# Mutating a minibinder against an IS200/IS605 family transposase

The target was an IS200/IS605 family transposase from Cyanophyceae, possibly a single domain of it: MSTSIRYFAHTVSLIKIHIVFVTKYRHPVITGDIEEDIKDLIKGICEKNDCILEDAKADLGANDHIHLLIDLAPKVSISKLCNTLKTVTSREIRKRYAKELAPYYWKPVFWKRGFSAVSCGGASLSVLKQYIENQGYDD

The starting design was a 64-residue minibinder: EITYKEVNELISILKKYIKNMSEDVKNMPGNEELKEILKELKELYEAAIKLREKMEKEREKKQQ

All structures and binding effects reported here were computed; none were measured.

The binder began with two helices against the target. Helix 1 ran past target I5, L14 and I15 and along the stretch from L72 to S79. The connecting loop and helix 2 met target F115, the A117–S119 strand and a helical face bearing L125, L128, K129 and I132. Each trial mutated the template, meaning the best design so far, and was compared with it.

## Trial 1: E23Q+M28L+L41Y

Binder E23 grazed target K80, loop residue M28 lay against target I78 and F115, and L41 in helix 2 met target I15 and L125. Once E23Q+M28L+L41Y was introduced, the binder became weaker in the prediction. Q23 had no lasting contact, L28 kept only F115, and Y41 traded I15 for target P74. Binder I13 and K16 lost P74, suggesting that the tyrosine crowded helix 1.

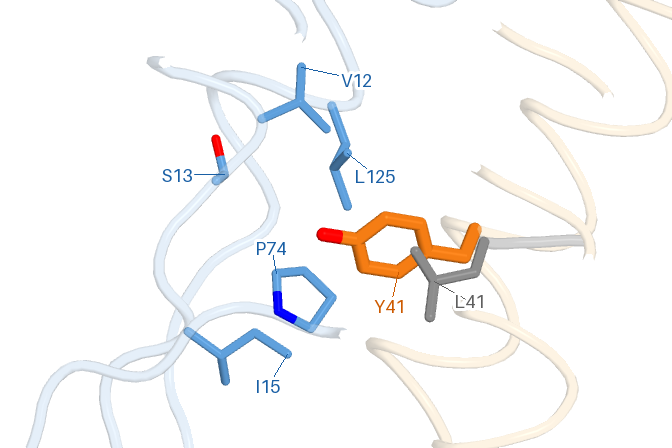
L41Y near target I15, P74 and L125, with the old side chain gray, the new one orange and target residues blue. Dashes in these pictures mark polar contacts in a single prediction; the discussion ignores those that don't recur across predictions.

## Trial 2: E23M+L41F+L44Y

Alongside E23 and L41, this trial changed binder L44, which rested on target L128 and K129. E23M+L41F+L44Y likely made the binder far looser than the template. The variant could not be placed reliably on the target. Two aromatic rings on neighboring helical turns may have been too bulky.

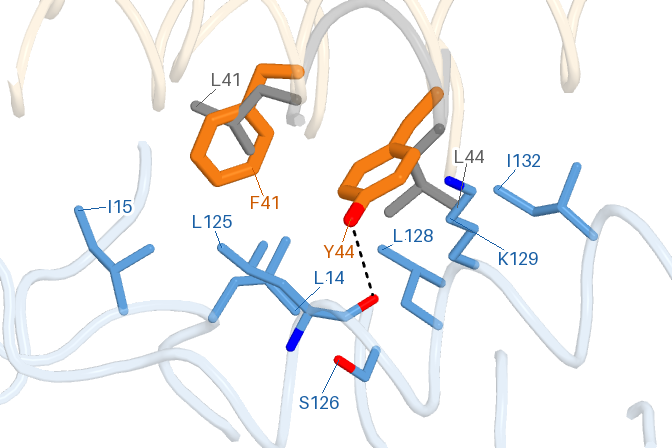
L44Y and L41F near target I15, L125, L128 and K129.

## Trial 3: L10D+K16V+M28V

In helix 1, binder L10 touched target I5 and I132, and K16 touched target P74; M28 bridged target I78 and F115. The predicted outcome for L10D+K16V+M28V was a loss. The binder shifted: D10 only brushed target H10 and T11, V16 met P74 and K75, and V28 merely skimmed S79. A carboxylate probably made a poor substitute for leucine among nonpolar neighbors.

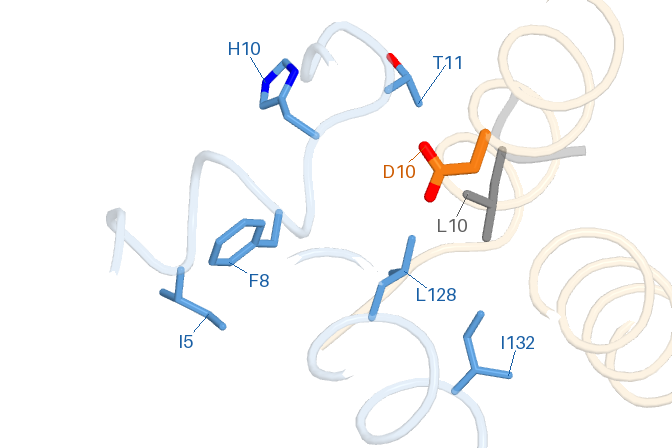
L10D near target I5, H10, T11 and I132.

## Trial 4: E6A+E40L+E43K

Binder E6 touched target I5 and formed a salt bridge with target R6. In helix 2, E40 lay on target L125, and E43 paired with target K129. In the modelled complex, E6A+E40L+E43K reduced affinity. L40 added target G122, but both salt bridges vanished, and K43 put a positive charge beside K129. The electrostatic cost plausibly outweighed the added packing.

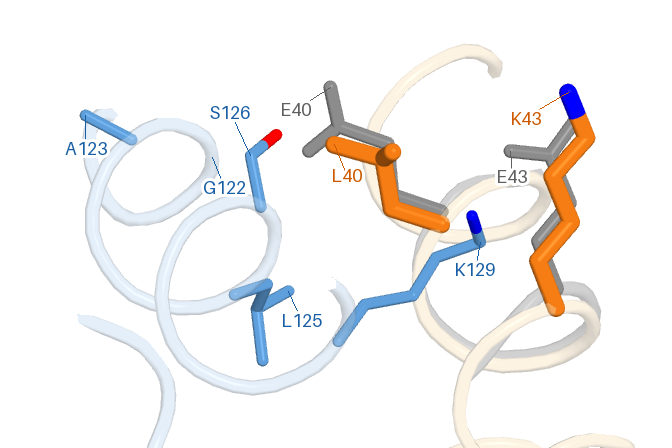
E40L and E43K near target G122, L125 and K129.

## Trial 5: L10W+K16W+N31I

Binder L10 and K16 still held their original contacts, while loop residue N31 hydrogen-bonded to the backbone of target A117. L10W+K16W+N31I did not appreciably move predicted binding. W10 exchanged its old partners for target F8, A9, L14 and L128, and W16 met P74 and K75. I31 touched A117 without the hydrogen bond. Gains and losses may have cancelled, and the template stayed unchanged.

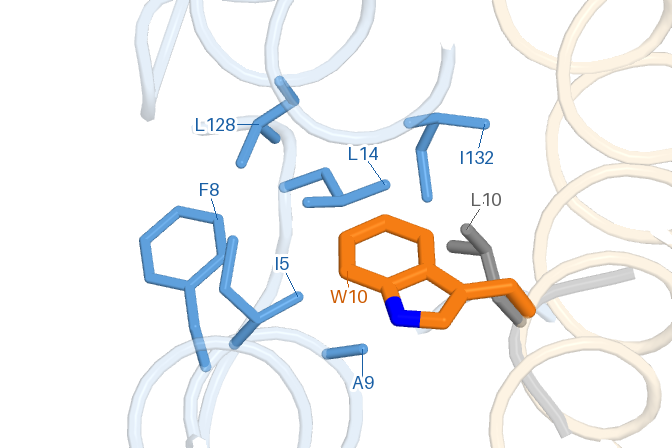
L10W near target F8, A9, L14 and L128.

## Trial 6: I2M+K16A+L44V

Near the binder's N-terminus, I2 touched target I5 and Q135. K16 lay on target P74, and L44 on target L128 and K129. Versus the template, I2M+K16A+L44V was predicted to bind better. M2 added target Y131 and a hydrogen bond from its backbone to Q135, A16 kept P74, and V44 added L125. Flexible methionine may have reached further while compact valine let helix 2 settle, though neither was tested alone. All three mutations entered the template.

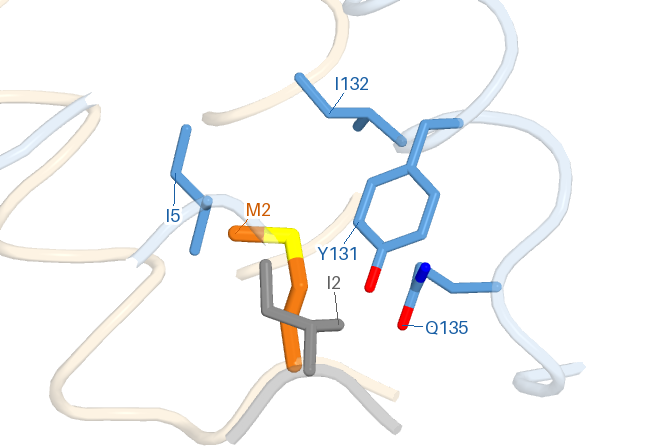
I2M near target I5, Y131 and Q135.

## Trial 7: Y17R+N31D+A48L

Binder Y17, in helix 1, hydrogen-bonded to the backbone of target L14 and L72 and nestled against L14, I15, A73 and P74. N31 bonded to target A117, and A48 in helix 2 grazed target I132. With Y17R+N31D+A48L, the binder became much weaker in the prediction. R17 bonded to the backbone of target S13, L72 and A73 but lost packing against L14 and A73. D31 lost its hydrogen bond, and L48 met I132. Arginine probably could not replace the ring's broad surface, and aspartate lacks asparagine's donor group.

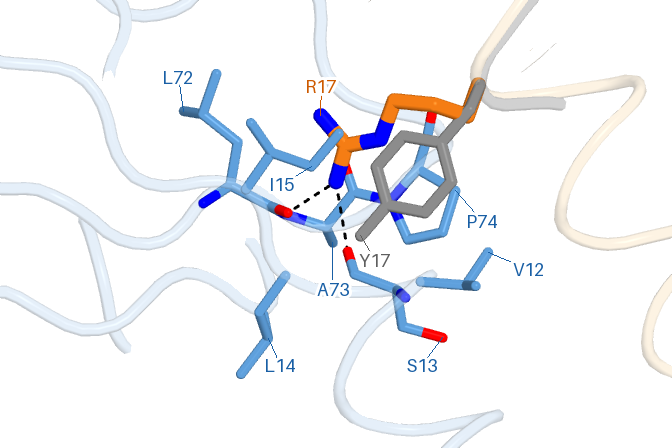
Y17R near target S13, L14, I15, L72, A73 and P74.

## Trial 8: N20F+D24V+E58F

In helix 1, binder N20 hydrogen-bonded to the backbone of target P74, and D24 to the side chains of target S77 and S79 and the backbone of I78 and S79. E58, late in helix 2, touched target Y137. N20F+D24V+E58F likely made the binder far looser. No dependable bound arrangement emerged. Phenylalanine and valine side chains cannot make those hydrogen bonds, which offers a plausible explanation.

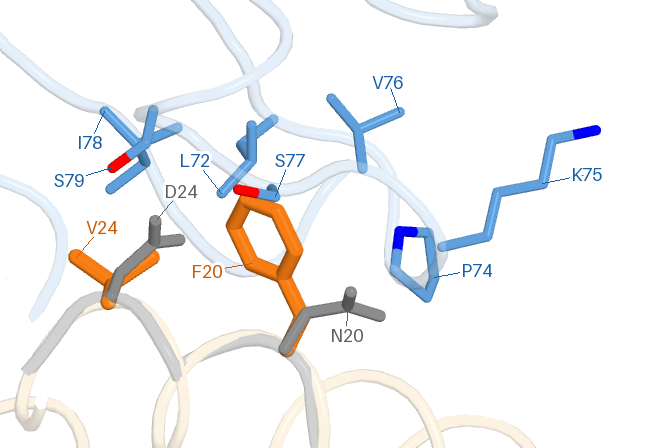
N20F and D24V near target P74–S79, with the variant laid onto the earlier design's pose.

## Trial 9: E6Q+I37T+K61R

Binder E6 by now had no persistent target contact, nor did K61 near the C-terminus. I37, in helix 2, rested on target S119. The computed outcome for E6Q+I37T+K61R was a gain. Q6 and R61 stayed unengaged, whereas T37 kept the S119 contact and added a hydrogen bond, and binder L34 reached target I78. Pairing a hydroxyl with the serine was the likeliest benefit. All three mutations were carried forward.

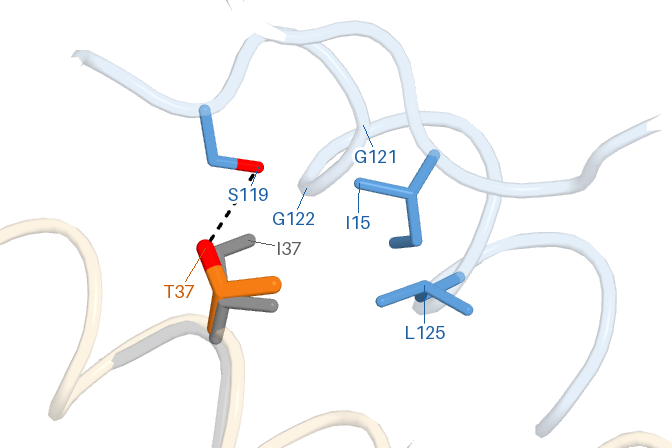
I37T near target I15, S119 and L125.

## Trial 10: E33S+E40A

Early in helix 2, binder E33 touched target V118, and E40 touched target L125. In the modelled complex, E33S+E40A enhanced affinity. Both smaller residues kept those contacts, and S33 also hydrogen-bonded to the backbone of target S119. Target I78 regained binder M21 but lost M28. Short side chains may have suited the close approach to the strand. Both mutations joined the template.

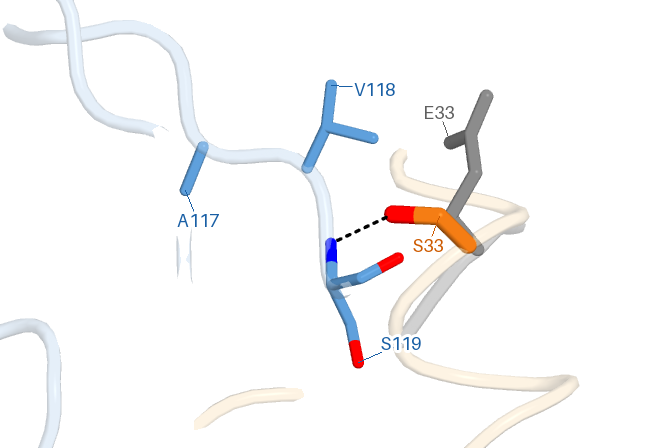
E33S near target A117, V118 and S119.

## Trial 11: M28L+L34A+K54A

Binder M28 lay against target F115. In helix 2, L34 met target I78, and K54 met target Y137 and D139. M28L+L34A+K54A impaired predicted binding. L28 kept F115, but A34 only skimmed target S119 and A54 had no stable partner. The alanines were probably too short, and A54 also removed a positive charge beside D139.

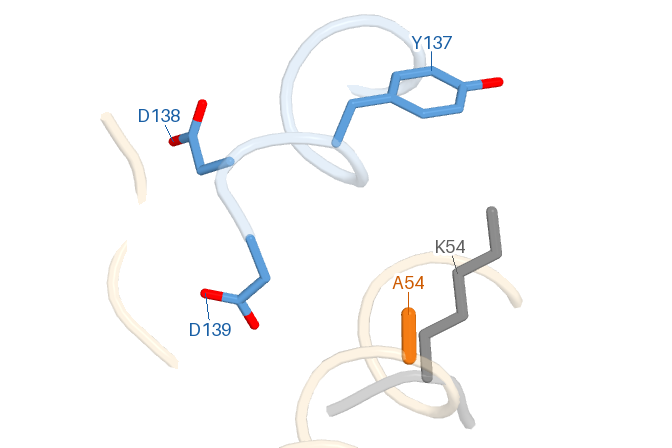
K54A near target Y137, D138 and D139.

## Trial 12: Y17F+S33L+V44W

Binder Y17 now hydrogen-bonded to target S13 as well as L14 and L72. S33 bonded to target S119, and V44 sat against target L125, L128 and K129. Versus the template, Y17F+S33L+V44W was predicted to bind far worse. The complex could not be modelled with confidence. Losing two hydroxyls or forcing tryptophan into valine's space could each have contributed.

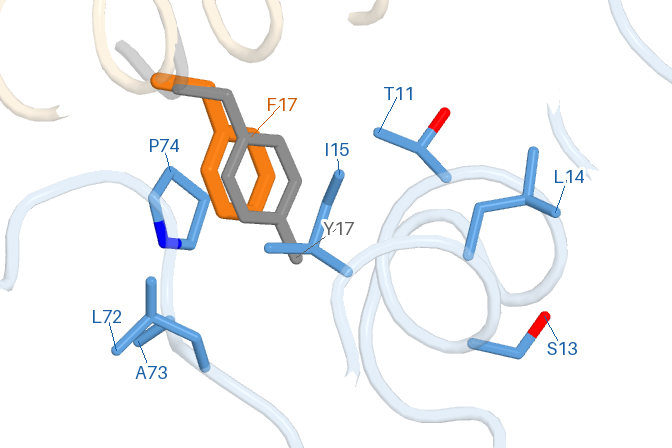
Y17F near target S13, L14, L72 and P74.

## Trial 13: Q6Y+I13V+A48Q

Binder Q6 and A48 lightly brushed target A9 and I132, respectively, while I13 in helix 1 touched target F8 and P74. Once Q6Y+I13V+A48Q was introduced, the modelled binder became much weaker. Y6 met target I5, V13 kept both partners, and Q48 pressed against I132. Binder L51, K54 and M55 all lost target Y137, so the larger residue at 48 may have displaced the end of helix 2.

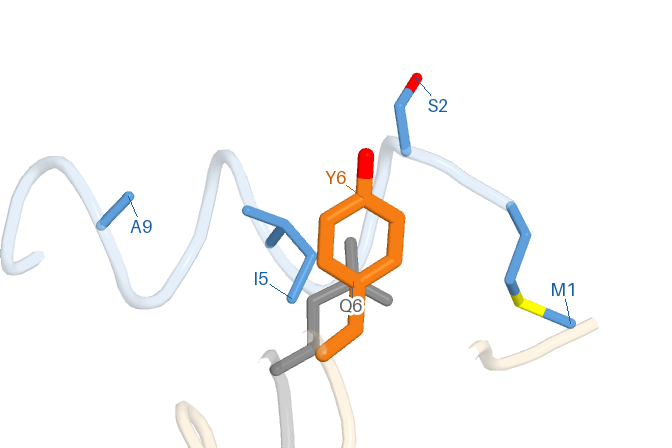
Q6Y near target I5 and A9.

## Trial 14: D24E+S33N+T37I

Binder D24 held its hydrogen bonds along target S77–S79, while S33 and T37 both bonded to target S119. D24E+S33N+T37I likely made the binder far looser. E24 lost the bond to the I78 backbone, and N33 kept the S119 backbone bond. I37 touched S119 and G121 without a hydrogen bond. These polar contacts apparently depended on side-chain length as well as chemistry.

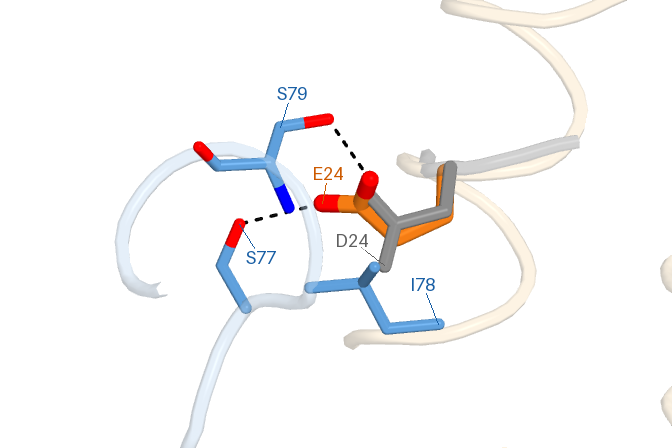
D24E near target S77, I78 and S79.

## Trial 15: L10F+T37I

Binder L10 lay between target F8 and I132, and T37 hydrogen-bonded to target S119. The predicted outcome for L10F+T37I was a large loss. F10 added target I5 and L128, while I37 again lacked the hydrogen bond. Because the larger tryptophan at 10 had appeared in a neutral trial, and T37I in another large loss, suspicion fell mainly on T37I.

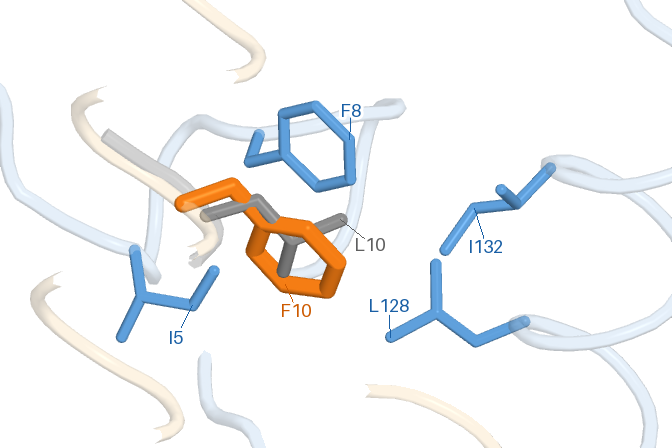
L10F near target I5, F8, L128 and I132.

## Trial 16: Q6F+N27Y+V44I

Binder Q6 grazed target A9, N27 at the end of helix 1 grazed target S79, and V44 met target L125, L128 and K129. In the modelled complex, Q6F+N27Y+V44I sharply reduced affinity. F6 reached target I5 and F8, Y27 found no steady partner, and I44 kept valine's contacts. The backbones of binder E1 and M2 lost hydrogen bonds to target Y131 and Q135, perhaps because the ring at 6 dislodged the N-terminus.

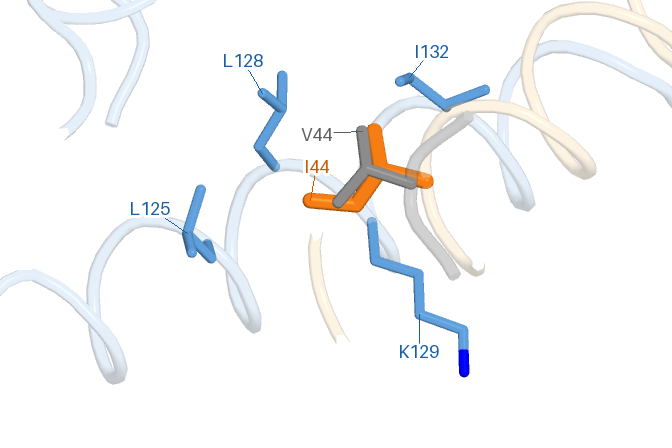
V44I near target L125, L128, K129 and I132.

## Trial 17: A40R+A48N

Binder A40 rested on target L125, and A48 only just reached target I132. A40R+A48N impaired predicted binding. R40 gained no new partner, and N48 met I132 while binder L10 lost it. As with leucine and glutamine earlier, a larger residue at 48 may have disturbed neighboring contacts.

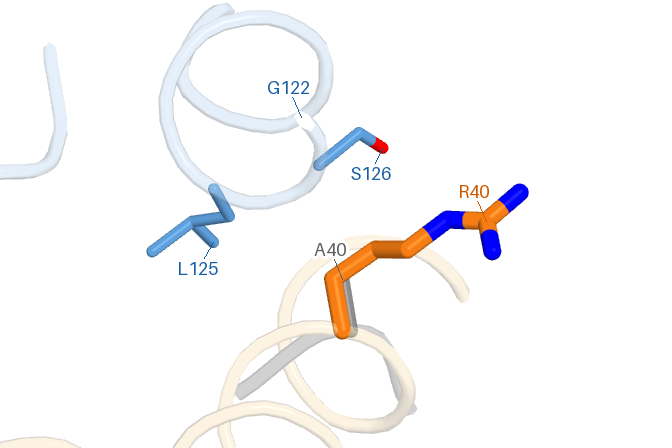
A40R near target G122, L125 and S126.

## Trial 18: M2S+L10V+S33T

Binder M2 engaged target Y131 and Q135, L10 touched target F8 and I132, and S33 met target V118 and S119. Versus the template, M2S+L10V+S33T was expected to bind worse. S2 lost steady contact, V10 moved to target I5 and A9, and T33 preserved serine's interactions. Shortening the hydrophobic residues at 2 and 10 seemed the likelier cause.

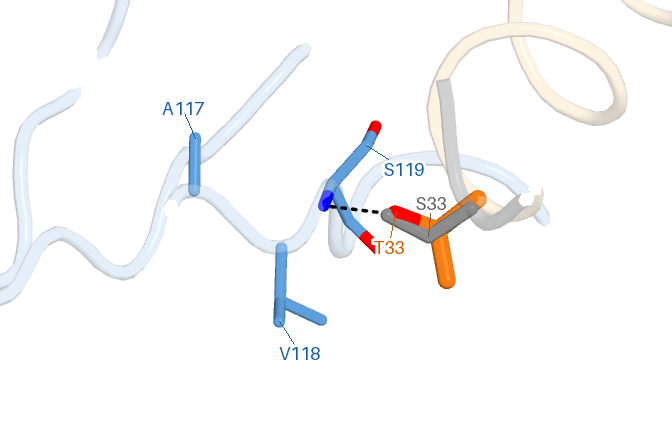
S33T near target A117, V118 and S119.

## Trial 19: Q6L+S33V+A47Y

Binder Q6 skimmed target A9, S33 bonded to target S119, and A47 in helix 2 touched target I132. With Q6L+S33V+A47Y, the binder became much weaker in the prediction. L6 met target I5, V33 spread across A117–C120, and Y47 reached K129, I132 and E133. Yet position 33 lost its hydrogen bond, as did binder M2 with target Q135. The broader packing apparently could not compensate.

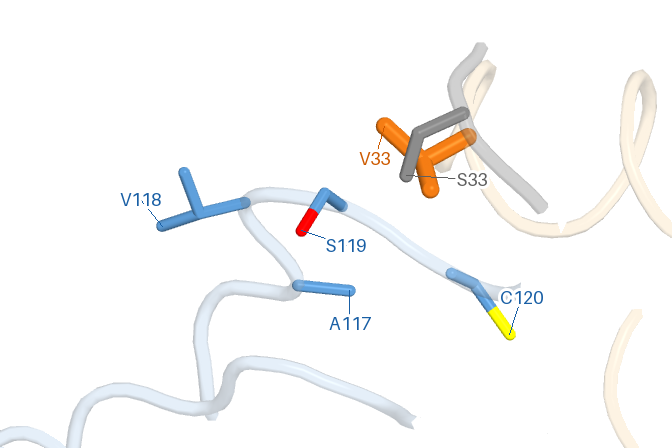
S33V near target A117, V118, S119 and C120.

## The final design

The best design was the template from trial 10, carrying I2M+E6Q+K16A+E33S+I37T+E40A+L44V+K61R. It had a confidently modelled interface and was predicted to bind far better than the start.

Its sequence was: EMTYKQVNELISILKAYIKNMSEDVKNMPGNESLKETLKALKEVYEAAIKLREKMEKERERKQQ

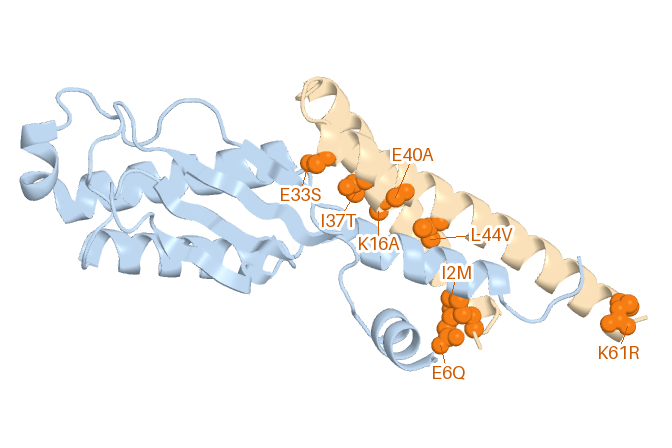
The whole final complex, with the target pale blue, the binder pale orange and side chains that differ from the start as orange spheres.

## What this target wants from a binder

No mutation was tested alone, so these preferences are inferences. In helix 1, the predictions favored tyrosine at binder position 17, with its ring against target L14, I15, A73 and P74 and its hydroxyl available for hydrogen bonds. They also favored N20 and D24 as short polar partners for target P74–S79. Facing target S119, they favored small hydroxyl-bearing residues, serine at 33 and threonine at 37.

Around these polar contacts, the predictions favored hydrophobic side chains of moderate size: binder M2 against target Y131 and Q135, L10 against F8 and I132, L34 against I78, and L41 against I15 and L125. Along the target's L125–I132 helix they favored compact residues, namely binder A40, V44, A47 and A48. Binder E43 suited target K129, and binder K54 suited target Y137 and D139.

The predictions argued against aromatic residues at binder positions 41, 44 and 47, large hydrophobic residues at 6, and anything bigger than alanine at 48. They also disfavored a negative charge at 10, a positive charge at 43, and trading a well-placed hydrogen bond for more nonpolar contact.